A phenylalanine on a β-strand lies amid a patch of nonpolar side chains, bordered by charged ones, on the target, a YCII-related domain-containing protein from Methanococcales. A 66-residue minibinder is modelled with two helices across this patch. All structures and outcomes here are computed, with each mutation's effect inferred from a predicted interface rather than measured.

Target sequence: MKRPVLKIKIYFPGSVLEGEFDFDAVVKLKDKYLKYLETGKGHGMIIFNENEKKFAIINFDNICAIEVEKTLIFMDEYEKRWDRMIDMEISNLK

Starting binder: MTPEERRTLLEIARDAEAYLEGTVASLKAAGSSRREIETYEGLLEDVREEIATQEFLVANPSHLPQ

That phenylalanine, target F48, meets L9, I12 and A13 of the binder's first helix, while L43 and V47 of the second helix rest on target I46. Each design is made from the best so far, the incumbent, and mutations always refer to the binder.

The first design combines D15A and R35F, and predicted binding falls sharply. Binder D15, in the first helix, only grazes target F55, but binder R35, in the second, forms a salt bridge with target D61. The variant cannot be placed reliably. Losing the charge pair is a plausible cause, although neither mutation is tested alone.

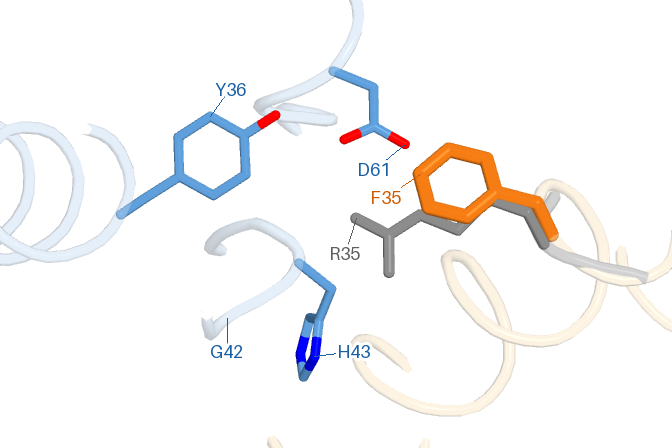
R35F is overlaid on the earlier pose, with the old side chain gray, the new one orange, and target Y36, G42, H43 and D61 blue. Throughout, dashed lines are the polar contacts of just the one model drawn; some don't hold up in repeat predictions, and the text doesn't count them.

The I12M and D46N design is predicted to bind far less strongly than the incumbent. Binder I12 nestles among target F48, E50, K53, K54 and F55, whereas binder D46 has no stable partner. No dependable pose emerges; perhaps long, flexible methionine fits this niche less well than a branched side chain.

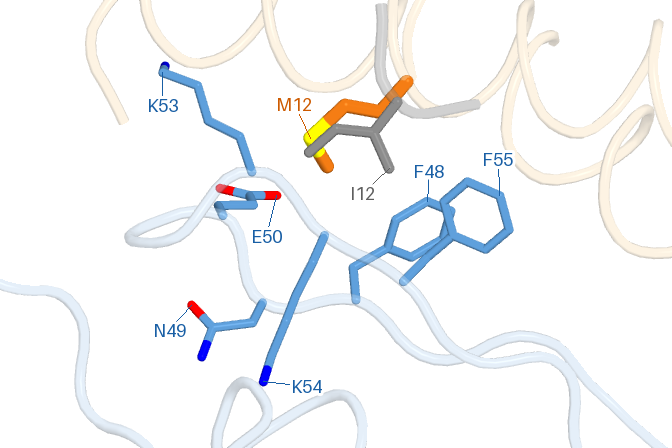
I12M is shown among target F48, E50, K53, K54 and F55.

With E5F and T39I, modelled binding worsens greatly. Binder E5 brushes target R3, E50 and N51, and binder T39 leans on target H43. Both mutations put nonpolar groups beside polar ones, a possible mismatch, though the new contacts are too uncertain to confirm it.

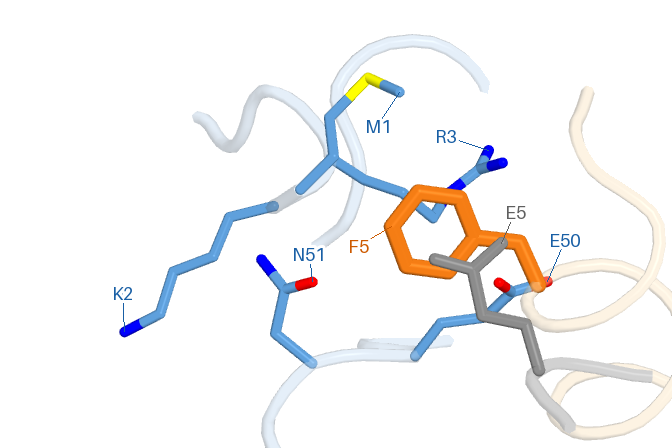
E5F is shown near target R3, E50 and N51.

Against the incumbent, D46L with V47K is predicted to be far worse. In the binder's second helix, D46 makes no lasting contact, while V47 lies against target I46. The variant's placement is unresolved, but a lysine charge would probably be costly on that hydrophobic surface.

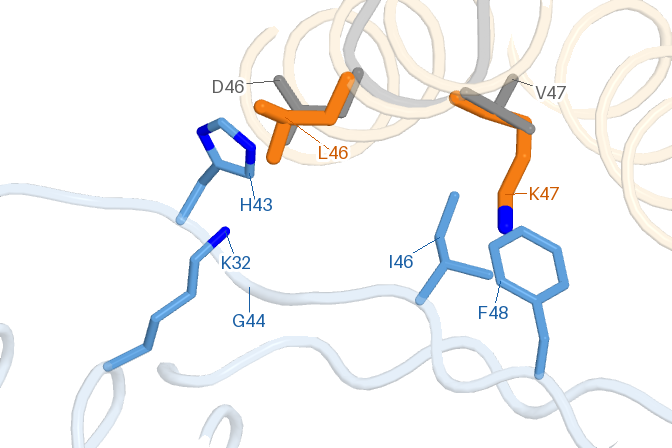
V47K and D46L are overlaid on the earlier pose beside target K32, H43, I46 and F48.

For A16L with L43F, the computation gives much weaker binding. Binder A16 sits against target F55, and binder L43 covers target G44, M45 and I46. Both mutations add bulk where the helices already meet the target, so crowding may explain why no convincing complex forms.

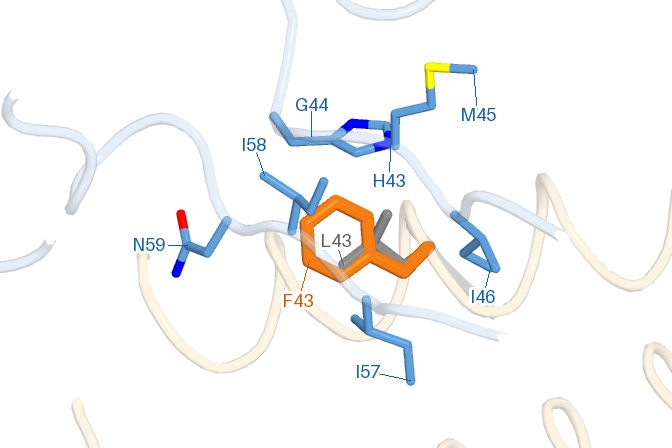
L43F is overlaid on the earlier pose beside target G44, M45, I46 and I57.

The affinity of the G42Y and V47K design is estimated to be far below the incumbent's. Binder G42 has no regular partner, and the variant's position is again uncertain. Two losses sharing V47K strengthen the inference that target I46 needs a nonpolar neighbour, without clearing the accompanying mutations.

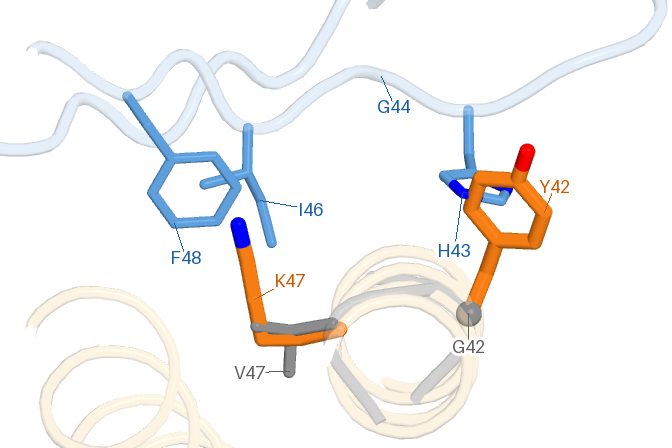
V47K and G42Y are overlaid on the earlier pose beside target H43, G44, I46 and F48.

With I12V and S62K, predicted binding goes up, and this design becomes the incumbent. Binder V12 keeps target K53, K54 and F55 but gives up F48 and E50, while binder V47 and E50 now reach target F48. Binder K62, in a loop, finds no lasting partner. A smaller branched side chain may let the helices settle differently, but the two mutations' effects cannot be separated.

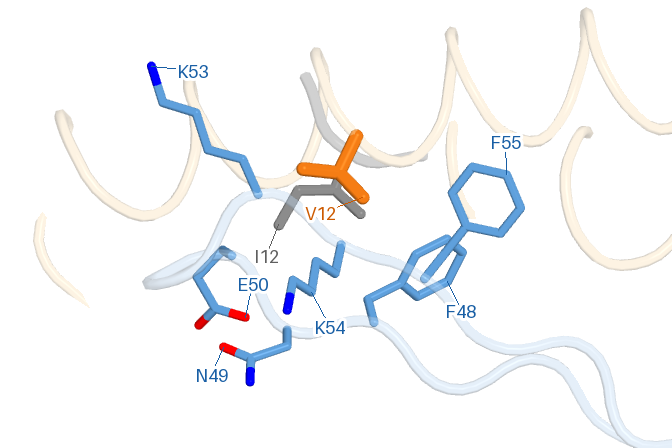
I12V is shown among target F48, E50, K53, K54 and F55.

The L57P and N60H design is expected to bind less strongly than the incumbent. Binder L57 lies in a loop after the second helix and N60 in a short strand, and neither engages the target consistently. The variant has no reliable pose, and the contacts do not explain the loss.

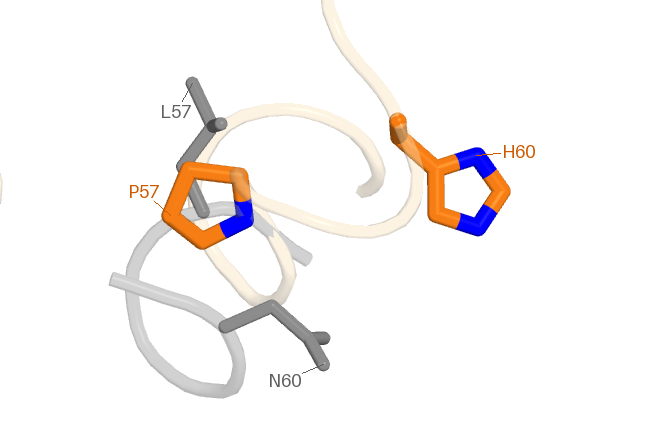
L57P and N60H are overlaid on the earlier pose, with no target residue near enough to draw.

When L57P is paired with P61F, modelled binding improves greatly, and both mutations join I12V and S62K in the incumbent. Neither position had a steady partner, but now the pose shifts and the binder's tail docks. Binder P57 rests on target A25, K28, M45 and F48, with a backbone hydrogen bond to F48. Binder F61 settles among target L17, I47, F48, N49, K54, F55 and A56, its backbone bonding to N49. Binder V12 regains target F48 as binder V47 and E50 leave it. Since L57P did not help alongside N60H, the aromatic ring may be the anchor, though the mutations may work only together.

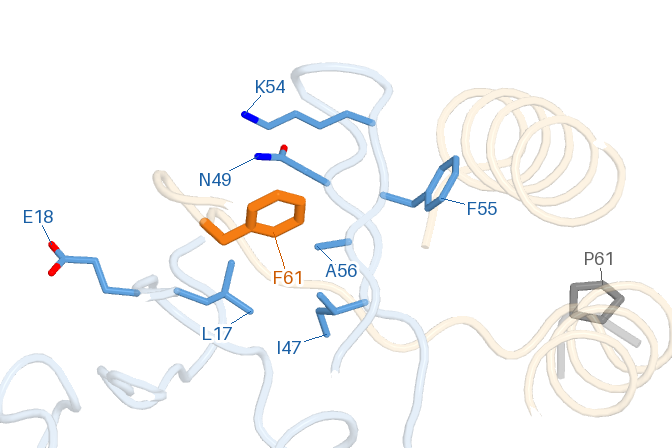
P61F is shown among target L17, I47, N49, K54, F55 and A56, with the old binder overlaid on the new pose.

Relative to this incumbent, A13I with P57F is predicted to be far worse. Binder A13 and P57 both touch target F48, and the variant cannot be positioned with confidence. Larger side chains may overfill that space, and removing proline may also loosen the loop.

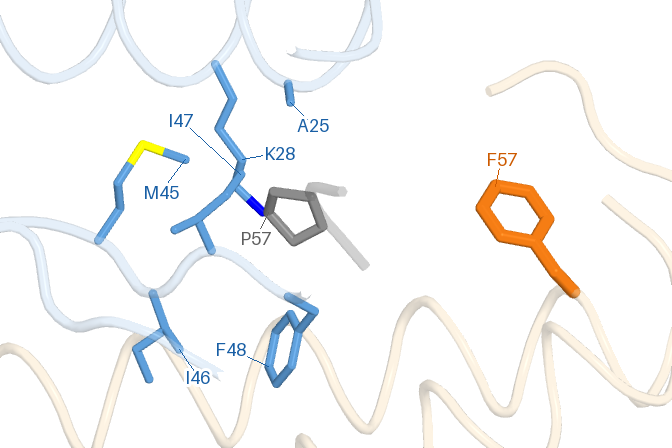
P57F is overlaid on the earlier pose beside target A25, K28, M45 and F48.

For E5H with L20V, computed binding is essentially unaltered, and the incumbent stays. Binder E5 presses against the like-charged target E50, which histidine merely skims. Binder position 20 hardly reaches target I46 and I57 as either leucine or valine. Relief of repulsion may offset lost packing, or both positions may simply be peripheral.

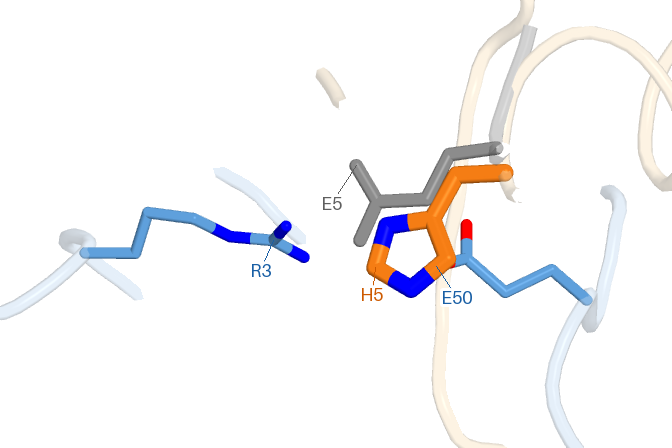
E5H is shown near target R3 and E50.

The E5Q and D15I design has an estimated affinity far below the incumbent's. Glutamine should ease the repulsion from target E50, and binder D15 only brushes target F55, yet no trustworthy pose results. The contacts offer no explanation, although tolerance of histidine at position 5 casts some suspicion on D15I.

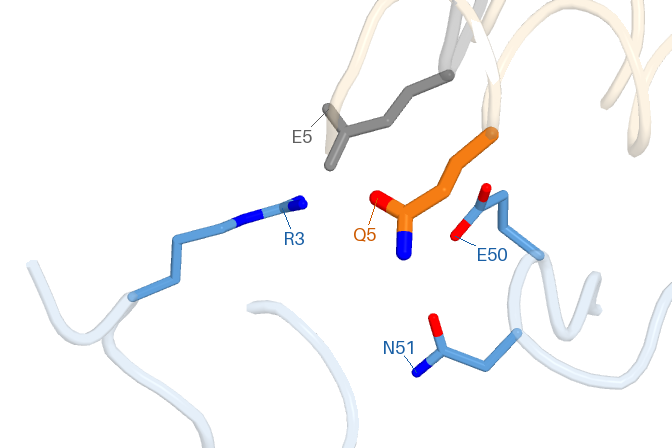
E5Q is overlaid on the earlier pose beside target R3, E50 and N51.

With L20V and F56Y, predicted binding drops steeply. Binder F56, in the loop, lies against target F48, and the variant's contacts are unresolved. Because L20V was tolerated alongside E5H, the likelier cause is tyrosine's hydroxyl, which may be hard to accommodate in nonpolar surroundings.

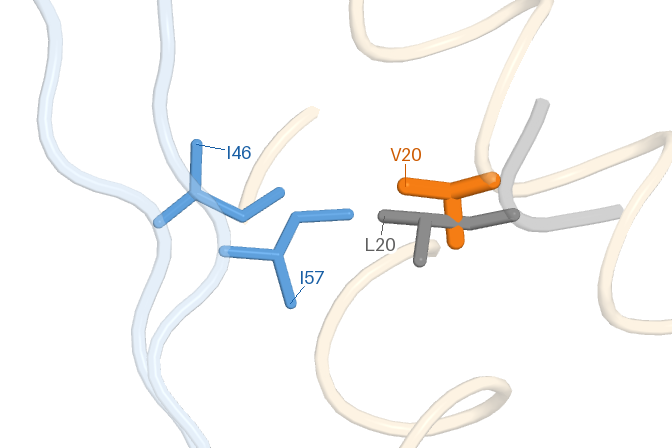
L20V is shown near target I46 and I57.

The N60P and K62R design is expected to bind much less strongly than the incumbent. In the docked tail, binder N60 and K62 form backbone hydrogen bonds with target E20 and E18 respectively, and N60 also bonds to target N51. Neither replacement keeps a stable contact. Proline lacks a backbone amide hydrogen and probably disrupts the strand pairing, though K62R may contribute.

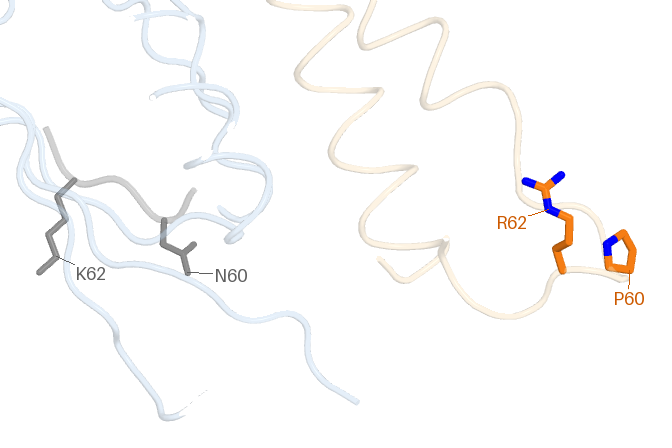
N60P and K62R are shown with the old binder overlaid on the new pose and no target residue near enough to draw.

With N60M and F61M, modelled binding worsens greatly. The pose shifts, and neither methionine holds on to the target, so the hydrogen bonds of binder N60 and the packing of F61 vanish. Binder F56 also leaves target F48, and binder D46 loses a salt bridge to target K32. Hydrophobicity alone seems unable to replace an amide and a flat ring.

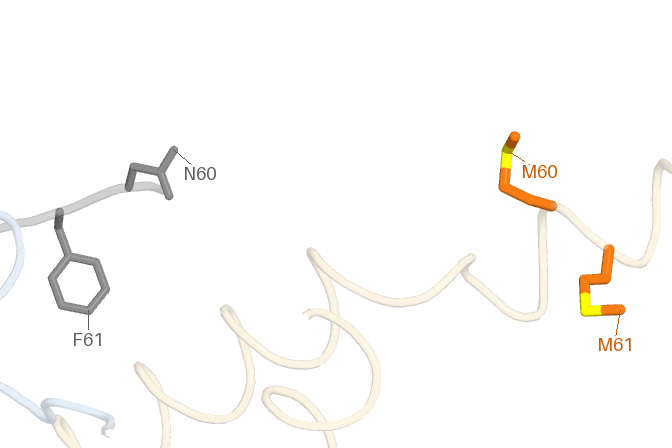
F61M and N60M are shown with the old binder overlaid on the new pose and no target residue within drawing range.

Against the incumbent, E38Q with L64A is predicted to be far worse. Binder E38, in the second helix, has no persistent partner, and binder L64, in the tail, only grazes target S15 and V16. These slight contacts do not explain why the variant lacks a dependable pose.

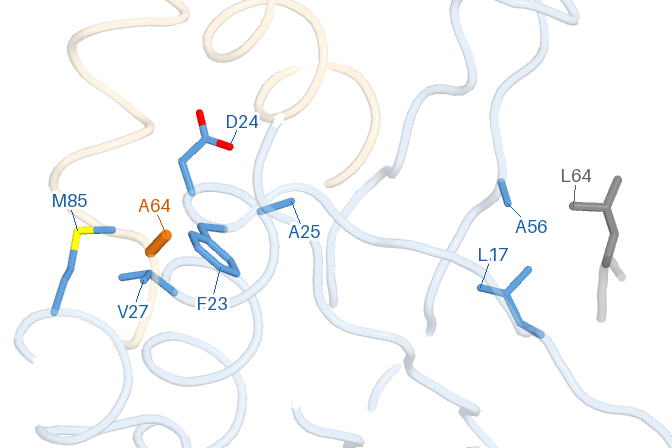
L64A is overlaid on the earlier pose with target L17, F23, V27 and A56.

The best design carries I12V, L57P, P61F and S62K. It is predicted to bind far better than the starting binder, through a confidently modelled interface.

Final binder: MTPEERRTLLEVARDAEAYLEGTVASLKAAGSSRREIETYEGLLEDVREEIATQEFPVANFKHLPQ

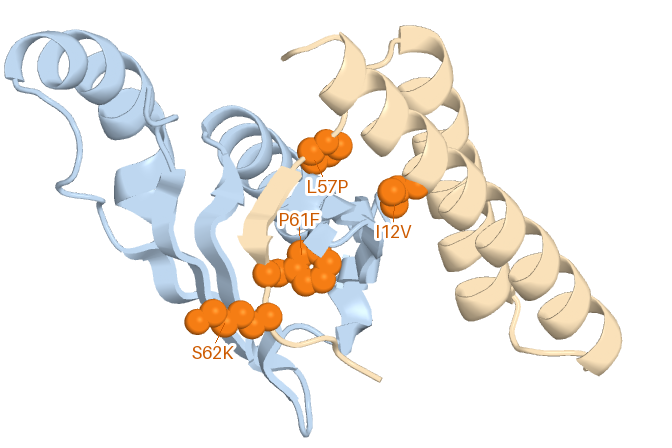
The final complex is shown with the target pale blue, the binder pale orange and the mutated side chains as orange spheres.

The predictions favor a binder that covers target I46, F48 and F55 with two helices and pairs a short strand with target E18, E20 and D22. In the binder's tail, they favor phenylalanine at 56, proline at 57, a hydrogen-bonding, strand-compatible residue at 60, and phenylalanine at 61. On the helices, they favor a small branched side chain at 12, alanines at 13 and 16, and aliphatic residues at 9, 43 and 47. Around this core, binder R35, D46 and E50 complement target D61, K32 and K28 respectively.

Because the mutations come in pairs, these preferences remain inferences. The changes to avoid appear to be extra bulk at snug positions, charge against target I46, a hydroxyl at binder position 56, and proline within the strand. Even binder positions with little contact, such as 15, 38 and 64, should not be assumed free to change.